Nanobody substitutions against a Pseudomonas DUF2513 domain-containing protein

A methionine at the end of a helix, followed by a glycine that begins a loop, marked this site on the DUF2513 domain-containing protein from Pseudomonas sp. ICMP 460. It offered a nanobody both a hydrophobic side chain and accessible backbone for hydrogen bonding. All structures and binding effects described here were computed, and none has been checked by experiment.

Target sequence: MERNLNLALSILQTVAKHQDLAGISSMLLINSLMGTQNGIQAIQCDGYIDLIHHLDLLVGAGYLLCHGRNPSLIGDEVGCSNEPTFYHLTWAGHDLLDALSSR

Starting nanobody sequence: QVQLQESGGGLEQAGDSLRLSCAASGLTLLTIADGWFRQAPGKEREFVAYITDFNDYAYYTNSVKGRFTISRDNAKNTVYLQMNSLKPEDTAVYYCARSLGYPDYTDEKAYDYWGQGTQVTVSS

Backbone model:
Amino acid sequence: MERNLNLALSILQTVAKHQDLAGISSMLLINSLMGTQNGIQAIQCDGYIDLIHHLDLLVGAGYLLCHGRNPSLIGDEVGCSNEPTFYHLTWAGHDLLDALSSR
Amino acid sequence: QVQLQESGGGLEQAGDSLRLSCAASGLTLLTIADGWFRQAPGKEREFVAYITDFNDYAYYTNSVKGRFTISRDNAKNTVYLQMNSLKPEDTAVYYCARSLGYPDYTDEKAYDYWGQGTQVTVSS
């Protein structure tokens, strides 16, 4: 799967716009990008796999952090399998958002 | 400055078709969704349709489903509303809008930029 910089920018922009102290829930983020009202609907629409793949790429590259509702006081919650799952921008994620937004 | 300009409005007879266009200019940062709203005389503005850029997911209010089609041409930075089988109830000022991201595009709060509107009048 080829990297899509516009999709990456869409993800970063949406996270930055809507994250609070706990980040943004995966459901809210996915629905905002997919145009859907719930997770069952999103999974059935074109682009869902590509979106999930890009979330993984951004997490793996250190631009997003994927965690549970409360990023652990004593450690991190593992991966995007937490329930509920949240994302927030890292410092590098903000830098990438700024760079892509000004191109 | 980002500017949205609707065009294509006019006077039509019931049963006719009309295509509205919404061209964007200025700072065109990443649009997540495009929407169309309408406001009939004496009524609140209501949602008509939206389309998301990433996956081309389109959604319509029930009264226009099957008659209206929203589409997008990214090369021209333009969004269209094809309006078929027009009814007098479709008479309104039609507004295009653009969102930088929101969880519900039927809500006016989703939209960061708005056009000035174009009048569509459908006579019986």

Residues are numbered sequentially along each chain, not by an antibody scheme. In the starting model, the nanobody's CDR2 loop surrounded that target pair, Met34 and Gly35. CDR1 lay against the target helix bearing Leu9, Ser10 and Gln13, while CDR3 reached target Lys17, His18, Leu28 and Ser32. Each mutant carried one nanobody substitution and was compared with the running best, initially the starting design.

1. Tyr102Ser, in CDR3, was predicted to be neutral. The tyrosine had rested against target His18 and made a backbone hydrogen bond to target Ser32. Serine gave up the His18 contact but kept the bond, which needs no particular side chain. The ring apparently added little in this design, and the running best stood.

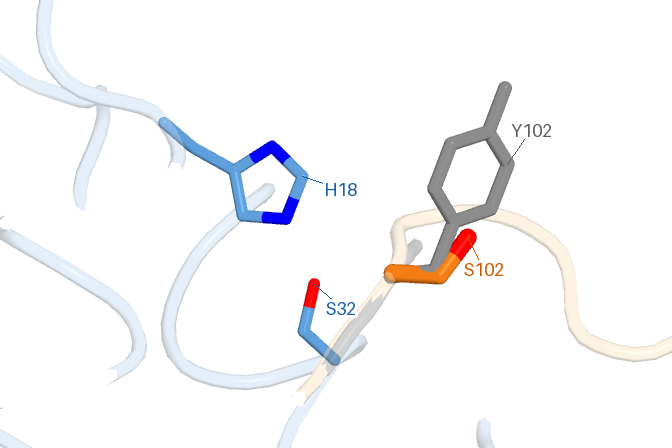
Tyr102Ser beside target His18 and Ser32, with the old side chain in gray, the new one in orange and target residues in blue. In every panel, a dashed line is a polar contact in that particular model; some don't hold up in repeat predictions, and the text doesn't count them.

2. Phe54Met, in CDR2, was predicted to impair binding severely and was dropped. Phenylalanine had filled a hydrophobic patch formed by target Leu7, Met34, Gly47 and Leu51. Methionine reached the same residues and Leu33 too, but the hydrogen bond from nanobody Tyr57 to target Gln41 disappeared. A flexible chain may touch the same surface as a rigid ring without supporting the loop as well.

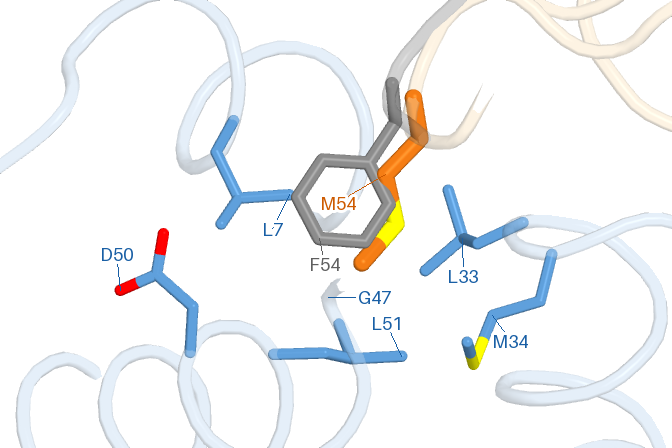
Phe54Met among target Leu7, Leu33, Met34, Gly47, Asp50 and Leu51.

3. Phe54His was predicted to be strongly deleterious and was discarded. The mutant could not be placed reliably on the target, so its contacts were unknown. Histidine keeps a flat ring, but a smaller, polar one that probably suited the target's leucines and methionine poorly.

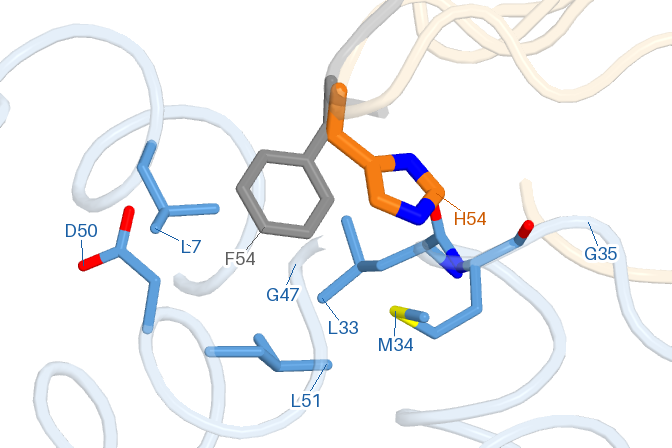
Phe54His laid onto the earlier pose, near target Leu7, Leu33, Met34, Gly35, Gly47, Asp50 and Leu51.

4. For Leu29Gly, in CDR1, the predicted effect was neutral. Leucine had made no consistent contact with the target, and glycine only grazed target Gln13. Removing a side chain that did little at the interface apparently cost little, and the running best kept its leucine.

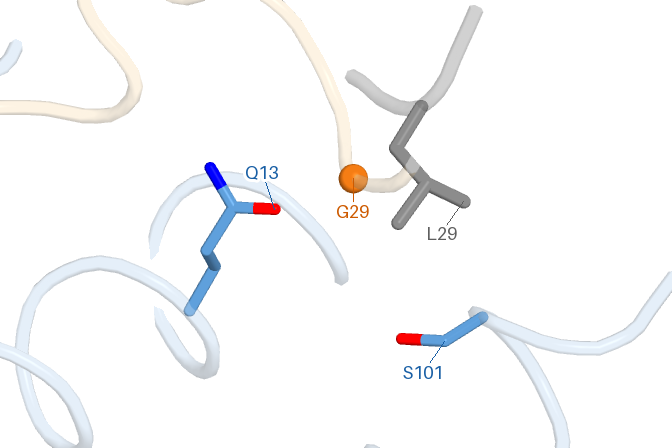
Leu29Gly near target Gln13 and Ser101.

5. Ile32Leu, also in CDR1, was predicted to leave binding essentially unchanged. Both isomers lay against target Ser10 and Leu33, suggesting that this spot accepted a hydrophobic side chain of this size with either branching pattern. Isoleucine stayed.

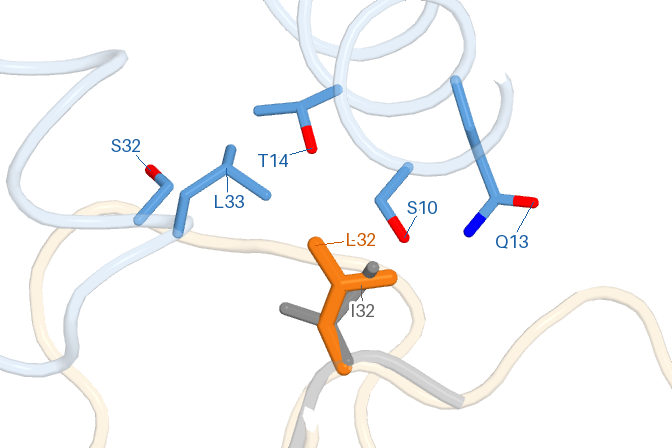
Ile32Leu among target Ser10, Gln13, Thr14, Ser32 and Leu33.

6. Leu30Ile was predicted to improve binding, and this CDR1 mutant became the running best. Leucine had touched target Leu9 and Ser10 while its backbone hydrogen-bonded to target Gln13. Isoleucine preserved all of this and also reached target Asn6. Branching closer to the backbone probably let it fit more snugly along the helix.

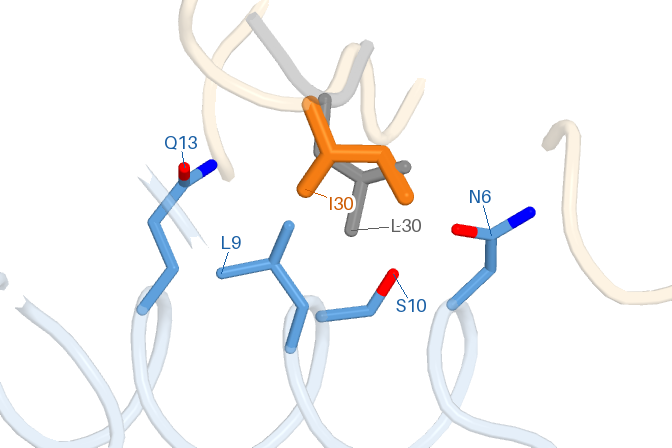
Leu30Ile against target Asn6, Leu9, Ser10 and Gln13.

7. Tyr57Asp, in CDR2, was predicted to impair binding greatly and was rejected. In the running best, tyrosine lay across target Gly35, Thr36 and Cys45 and hydrogen-bonded to target Gln41. The mutant yielded no dependable model of the complex. Aspartate may have lost those contacts while bringing a negative charge close to backbone carbonyl oxygens.

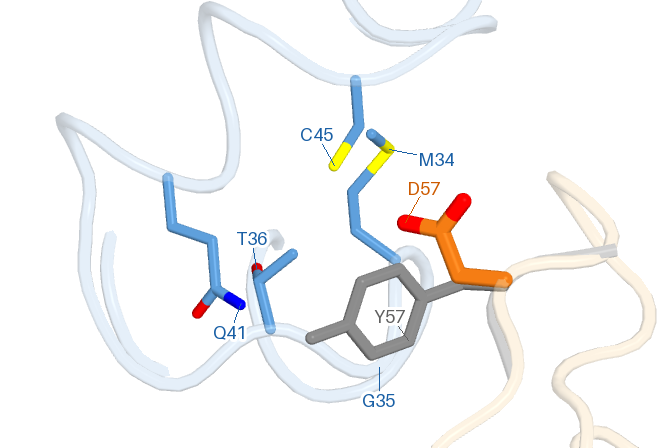
Tyr57Asp laid onto the earlier pose, near target Met34, Gly35, Thr36, Gln41 and Cys45.

8. Tyr57Asn was predicted to be neutral and was not adopted. Asparagine replaced the ring's contacts with hydrogen bonds to the backbone of target Met34 and Gly35. Nanobody Asn55 also gained a bond to the backbone of target Asp46, while nanobody Ile30 lost touch with target Ser10. The new bonds seemed to offset the losses, plausibly because an amide can donate hydrogen bonds where aspartate's carboxylate cannot.

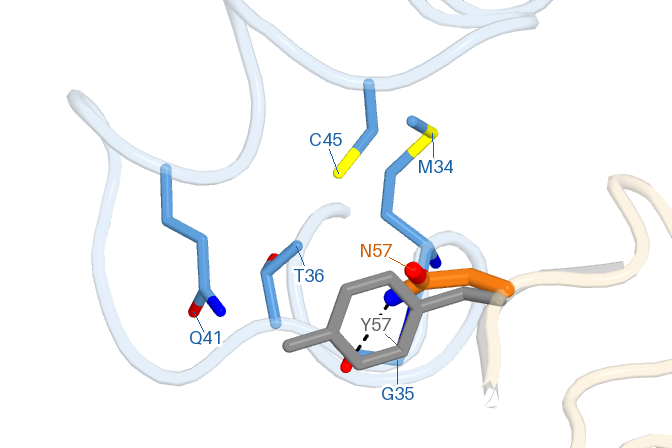
Tyr57Asn beside target Met34, Gly35, Thr36, Gln41 and Cys45.

9. Asp104Leu, in CDR3, was predicted to be deleterious and was set aside. Aspartate had no persistent partner on the target, and leucine merely brushed target Gln37. The contacts did not explain the decline, although a hydrophobic side chain may have been unfavorable at an exposed loop position.

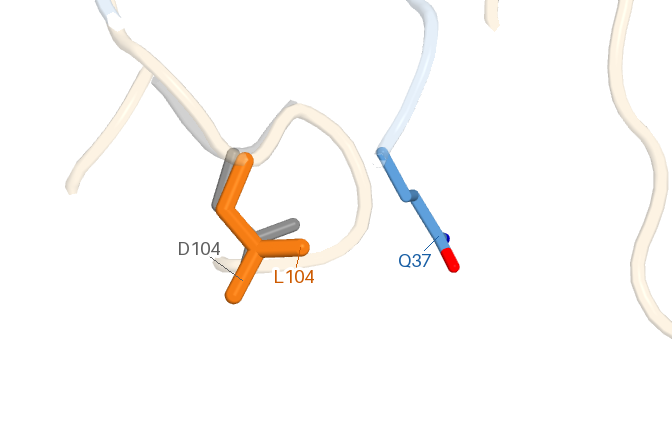
Asp104Leu near target Gln37.

10. With Phe54Ser, binding was predicted to be severely impaired, and phenylalanine was retained. No trustworthy bound arrangement emerged. A small hydroxyl side chain could hardly cover target Leu7, Met34, Gly47 and Leu51 as the ring had. Together with methionine and histidine, serine suggested that this patch needed bulk, rigidity and hydrophobicity at once.

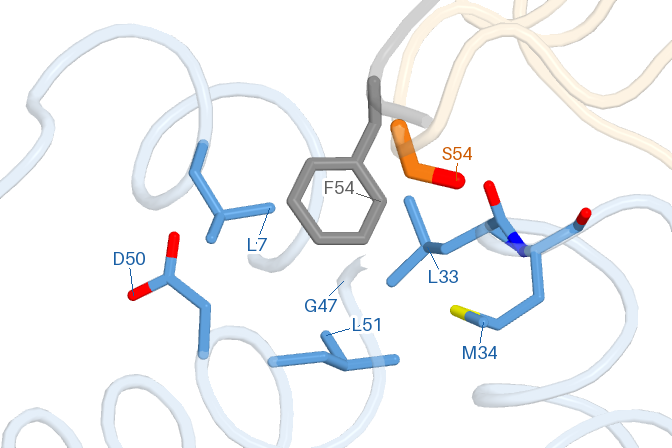
Phe54Ser laid onto the earlier pose, near target Leu7, Leu33, Met34, Gly47, Asp50 and Leu51.

11. Tyr102Ser, now made alongside Ile30, was again predicted to be neutral. As before, the contact with target His18 vanished and the backbone bond to target Ser32 survived. The change in CDR1 had apparently not made this ring more important, and the running best was unchanged.

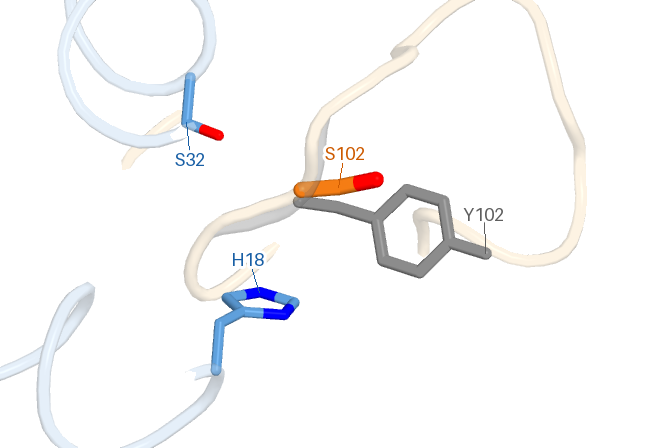
Tyr102Ser in the Ile30 design, beside target His18 and Ser32.

12. Tyr50Ala, in CDR2, was predicted to impair binding and was not kept. Tyrosine had rested on target Gly35 and hydrogen-bonded to its backbone, whereas alanine made no lasting contact. Nanobody Tyr59 now touched Gly35, and nanobody Ile30 lost its contact with target Ser10. The substitute ring apparently could not make up for the original ring and its hydroxyl.

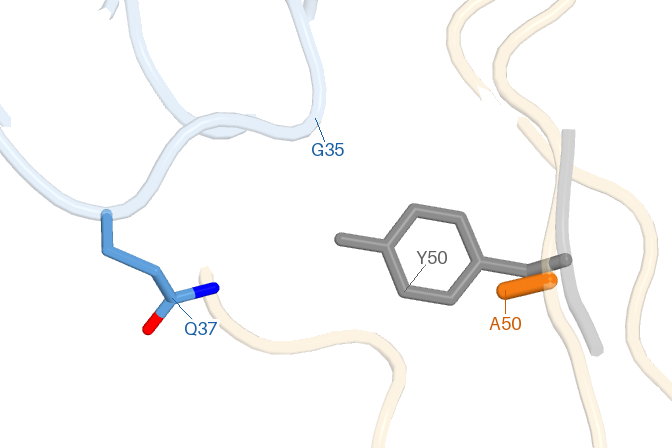
Tyr50Ala near target Gly35 and Gln37.

13. Pro103Gly, in CDR3, was predicted to be beneficial and joined Ile30 in the running best. Proline had leaned on target Leu28; glycine instead made a backbone hydrogen bond to target Ser32. Nanobody Tyr102 lost its own bond to Ser32 but gained contacts with target Lys17 and Leu28, and nanobody Gly101 released its backbone bonds to target Lys17 and His18. Glycine has the backbone NH that proline lacks, and its flexibility probably allowed the neighboring ring to settle more fully onto the target.

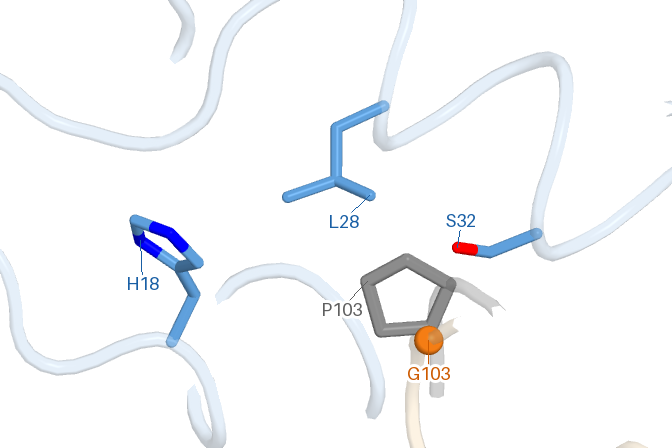
Pro103Gly near target His18, Leu28 and Ser32.

14. Tyr102Leu was predicted to be strongly deleterious, so tyrosine remained. In the rearranged loop, the ring lay against target Lys17, His18 and Leu28, and with leucine the complex could not be modeled with confidence. Hydrophobicity alone seemed insufficient. The earlier tolerance of serine suggested that the ring became important only with Gly103, although serine was not tested in this setting.

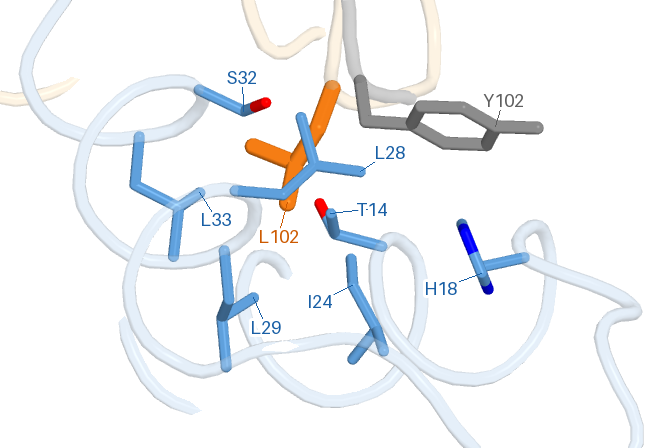
Tyr102Leu laid onto the earlier pose, near target Thr14, His18, Ile24, Leu28, Leu29, Ser32 and Leu33.

15. Asp104Leu, repeated next to Gly103, was predicted to impair binding severely and was rejected. Aspartate only skimmed target Gln37 in the running best, yet the mutant had no reliable placement. Direct contacts again offered no explanation. Aspartate may have helped to shape CDR3, a role that could matter more in a more flexible loop.

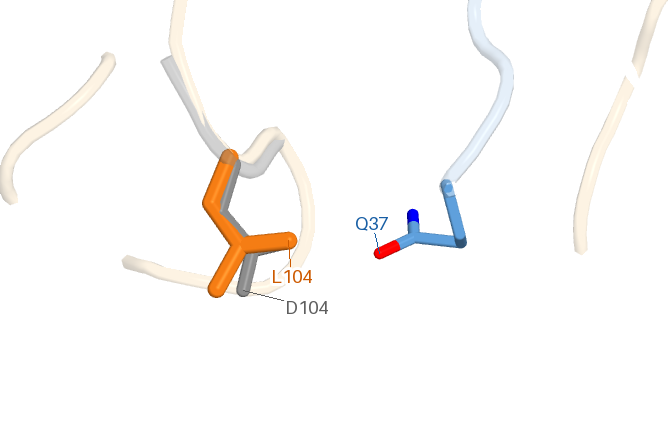
Asp104Leu laid onto the earlier Gly103 pose, near target Gln37.

16. Tyr102Glu was predicted to be highly deleterious and was not carried forward. Although the tyrosine had touched positively charged target Lys17, a negative side chain produced no credible complex. Glutamate probably could not replace the ring's broad contact with target His18 and Leu28 in the Gly103 loop.

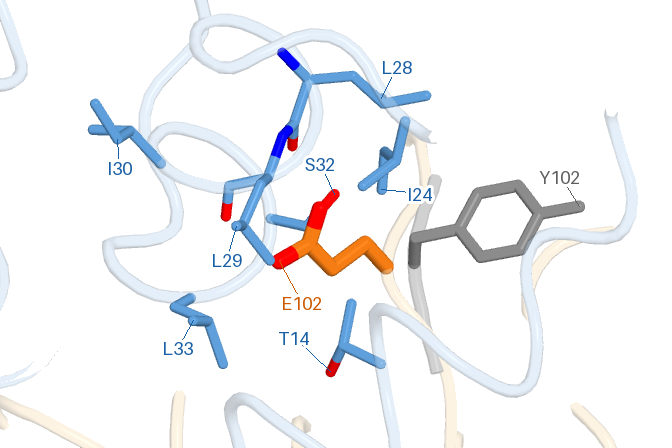
Tyr102Glu laid onto the earlier pose, near target Thr14, Ile24, Leu28, Leu29, Ile30, Ser32 and Leu33.

17. Gly103Leu was predicted to impair binding, and glycine stayed. Leucine gave up glycine's backbone bond to target Ser32 and touched target Leu28, as proline had. Nanobody Gly101 regained its bond to target His18, and nanobody Tyr102 and Tyr105 formed bonds to Ser32, but Tyr102 lost its contacts with target Lys17 and Leu28. A side chain at position 103 thus seemed to compete with the ring for Leu28, a loss that the added hydrogen bonds did not repay.

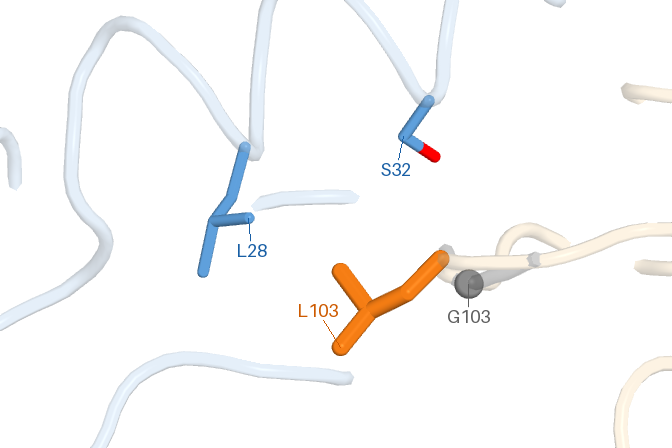
Gly103Leu beside target Leu28 and Ser32.

18. For Tyr57Gln, a large impairment of binding was predicted, and the mutant was dropped. Its position on the target was too uncertain to assign contacts. Glutamine carries the same amide as the tolerated asparagine on a longer chain. It may have been unable to fit the backbone of target Met34 and Gly35, while also lacking the ring that had covered target Thr36 and Cys45.

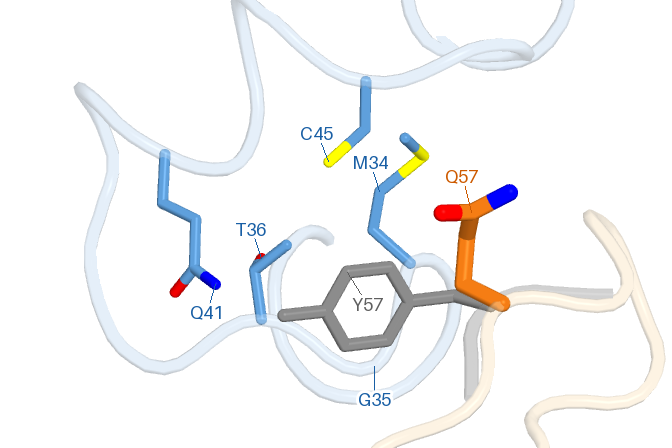
Tyr57Gln laid onto the earlier pose, near target Met34, Gly35, Thr36, Gln41 and Cys45.

19. Tyr50Leu was predicted to be strongly deleterious and left the running best in place. By now the tyrosine hydrogen-bonded to target Gln37 as well as to the backbone of target Gly35, on which it rested. Leucine gave no convincing bound model. Like alanine, it lacks both the flat ring and the hydroxyl, which probably accounted for the loss in each case.

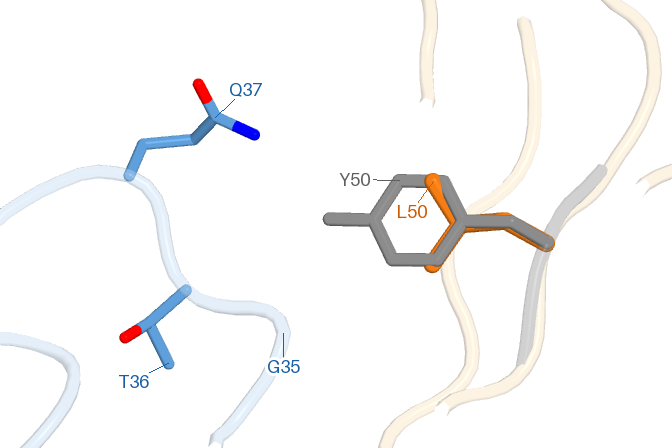
Tyr50Leu laid onto the earlier pose, near target Gly35, Thr36 and Gln37.

The best design overall combined Leu30Ile and Pro103Gly. It was predicted to bind better than the starting nanobody, and its interface was modeled with moderate confidence.

Final nanobody sequence: QVQLQESGGGLEQAGDSLRLSCAASGLTLITIADGWFRQAPGKEREFVAYITDFNDYAYYTNSVKGRFTISRDNAKNTVYLQMNSLKPEDTAVYYCARSLGYGDYTDEKAYDYWGQGTQVTVSS

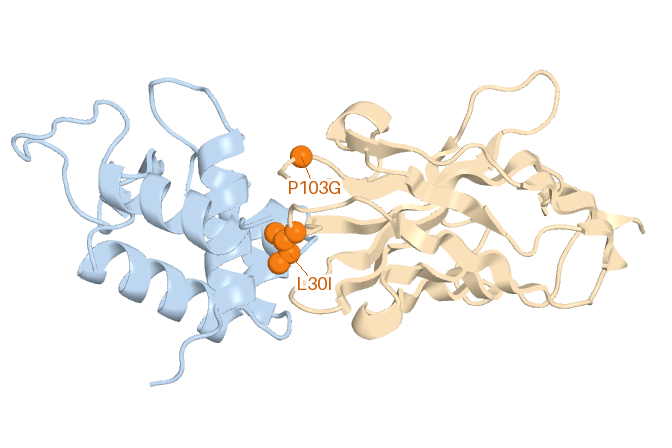
The final complex, with the target in pale blue, the nanobody in pale orange and the side chains that differ from the start as orange spheres.

The predictions favored a nanobody that gripped target Met34 and Gly35 with CDR2. That meant phenylalanine at position 54 for the hydrophobic patch and tyrosine at 50 for Gly35 and Gln37. Position 57 accepted tyrosine or asparagine, but not aspartate or glutamine. Nanobody Thr52 and Asn55 hydrogen-bonded to the Met34 backbone, though neither was varied. In CDR1, the models preferred isoleucine at 30, against target Asn6 and Leu9, and accepted either isoleucine or leucine at 32.

In CDR3, the predictions favored glycine at 103 paired with tyrosine at 102, covering target Lys17, His18 and Leu28. The modeled interface also included the untested bonds from nanobody Leu100 and Tyr105 to target Gln13 and Ser32, and a salt bridge from nanobody Asp112 to target Lys17. The changes to avoid, by these predictions, were removing the rings at 50 and 54, placing leucine or glutamate at 102 beside Gly103, restoring bulk at 103, and replacing Asp104 with leucine.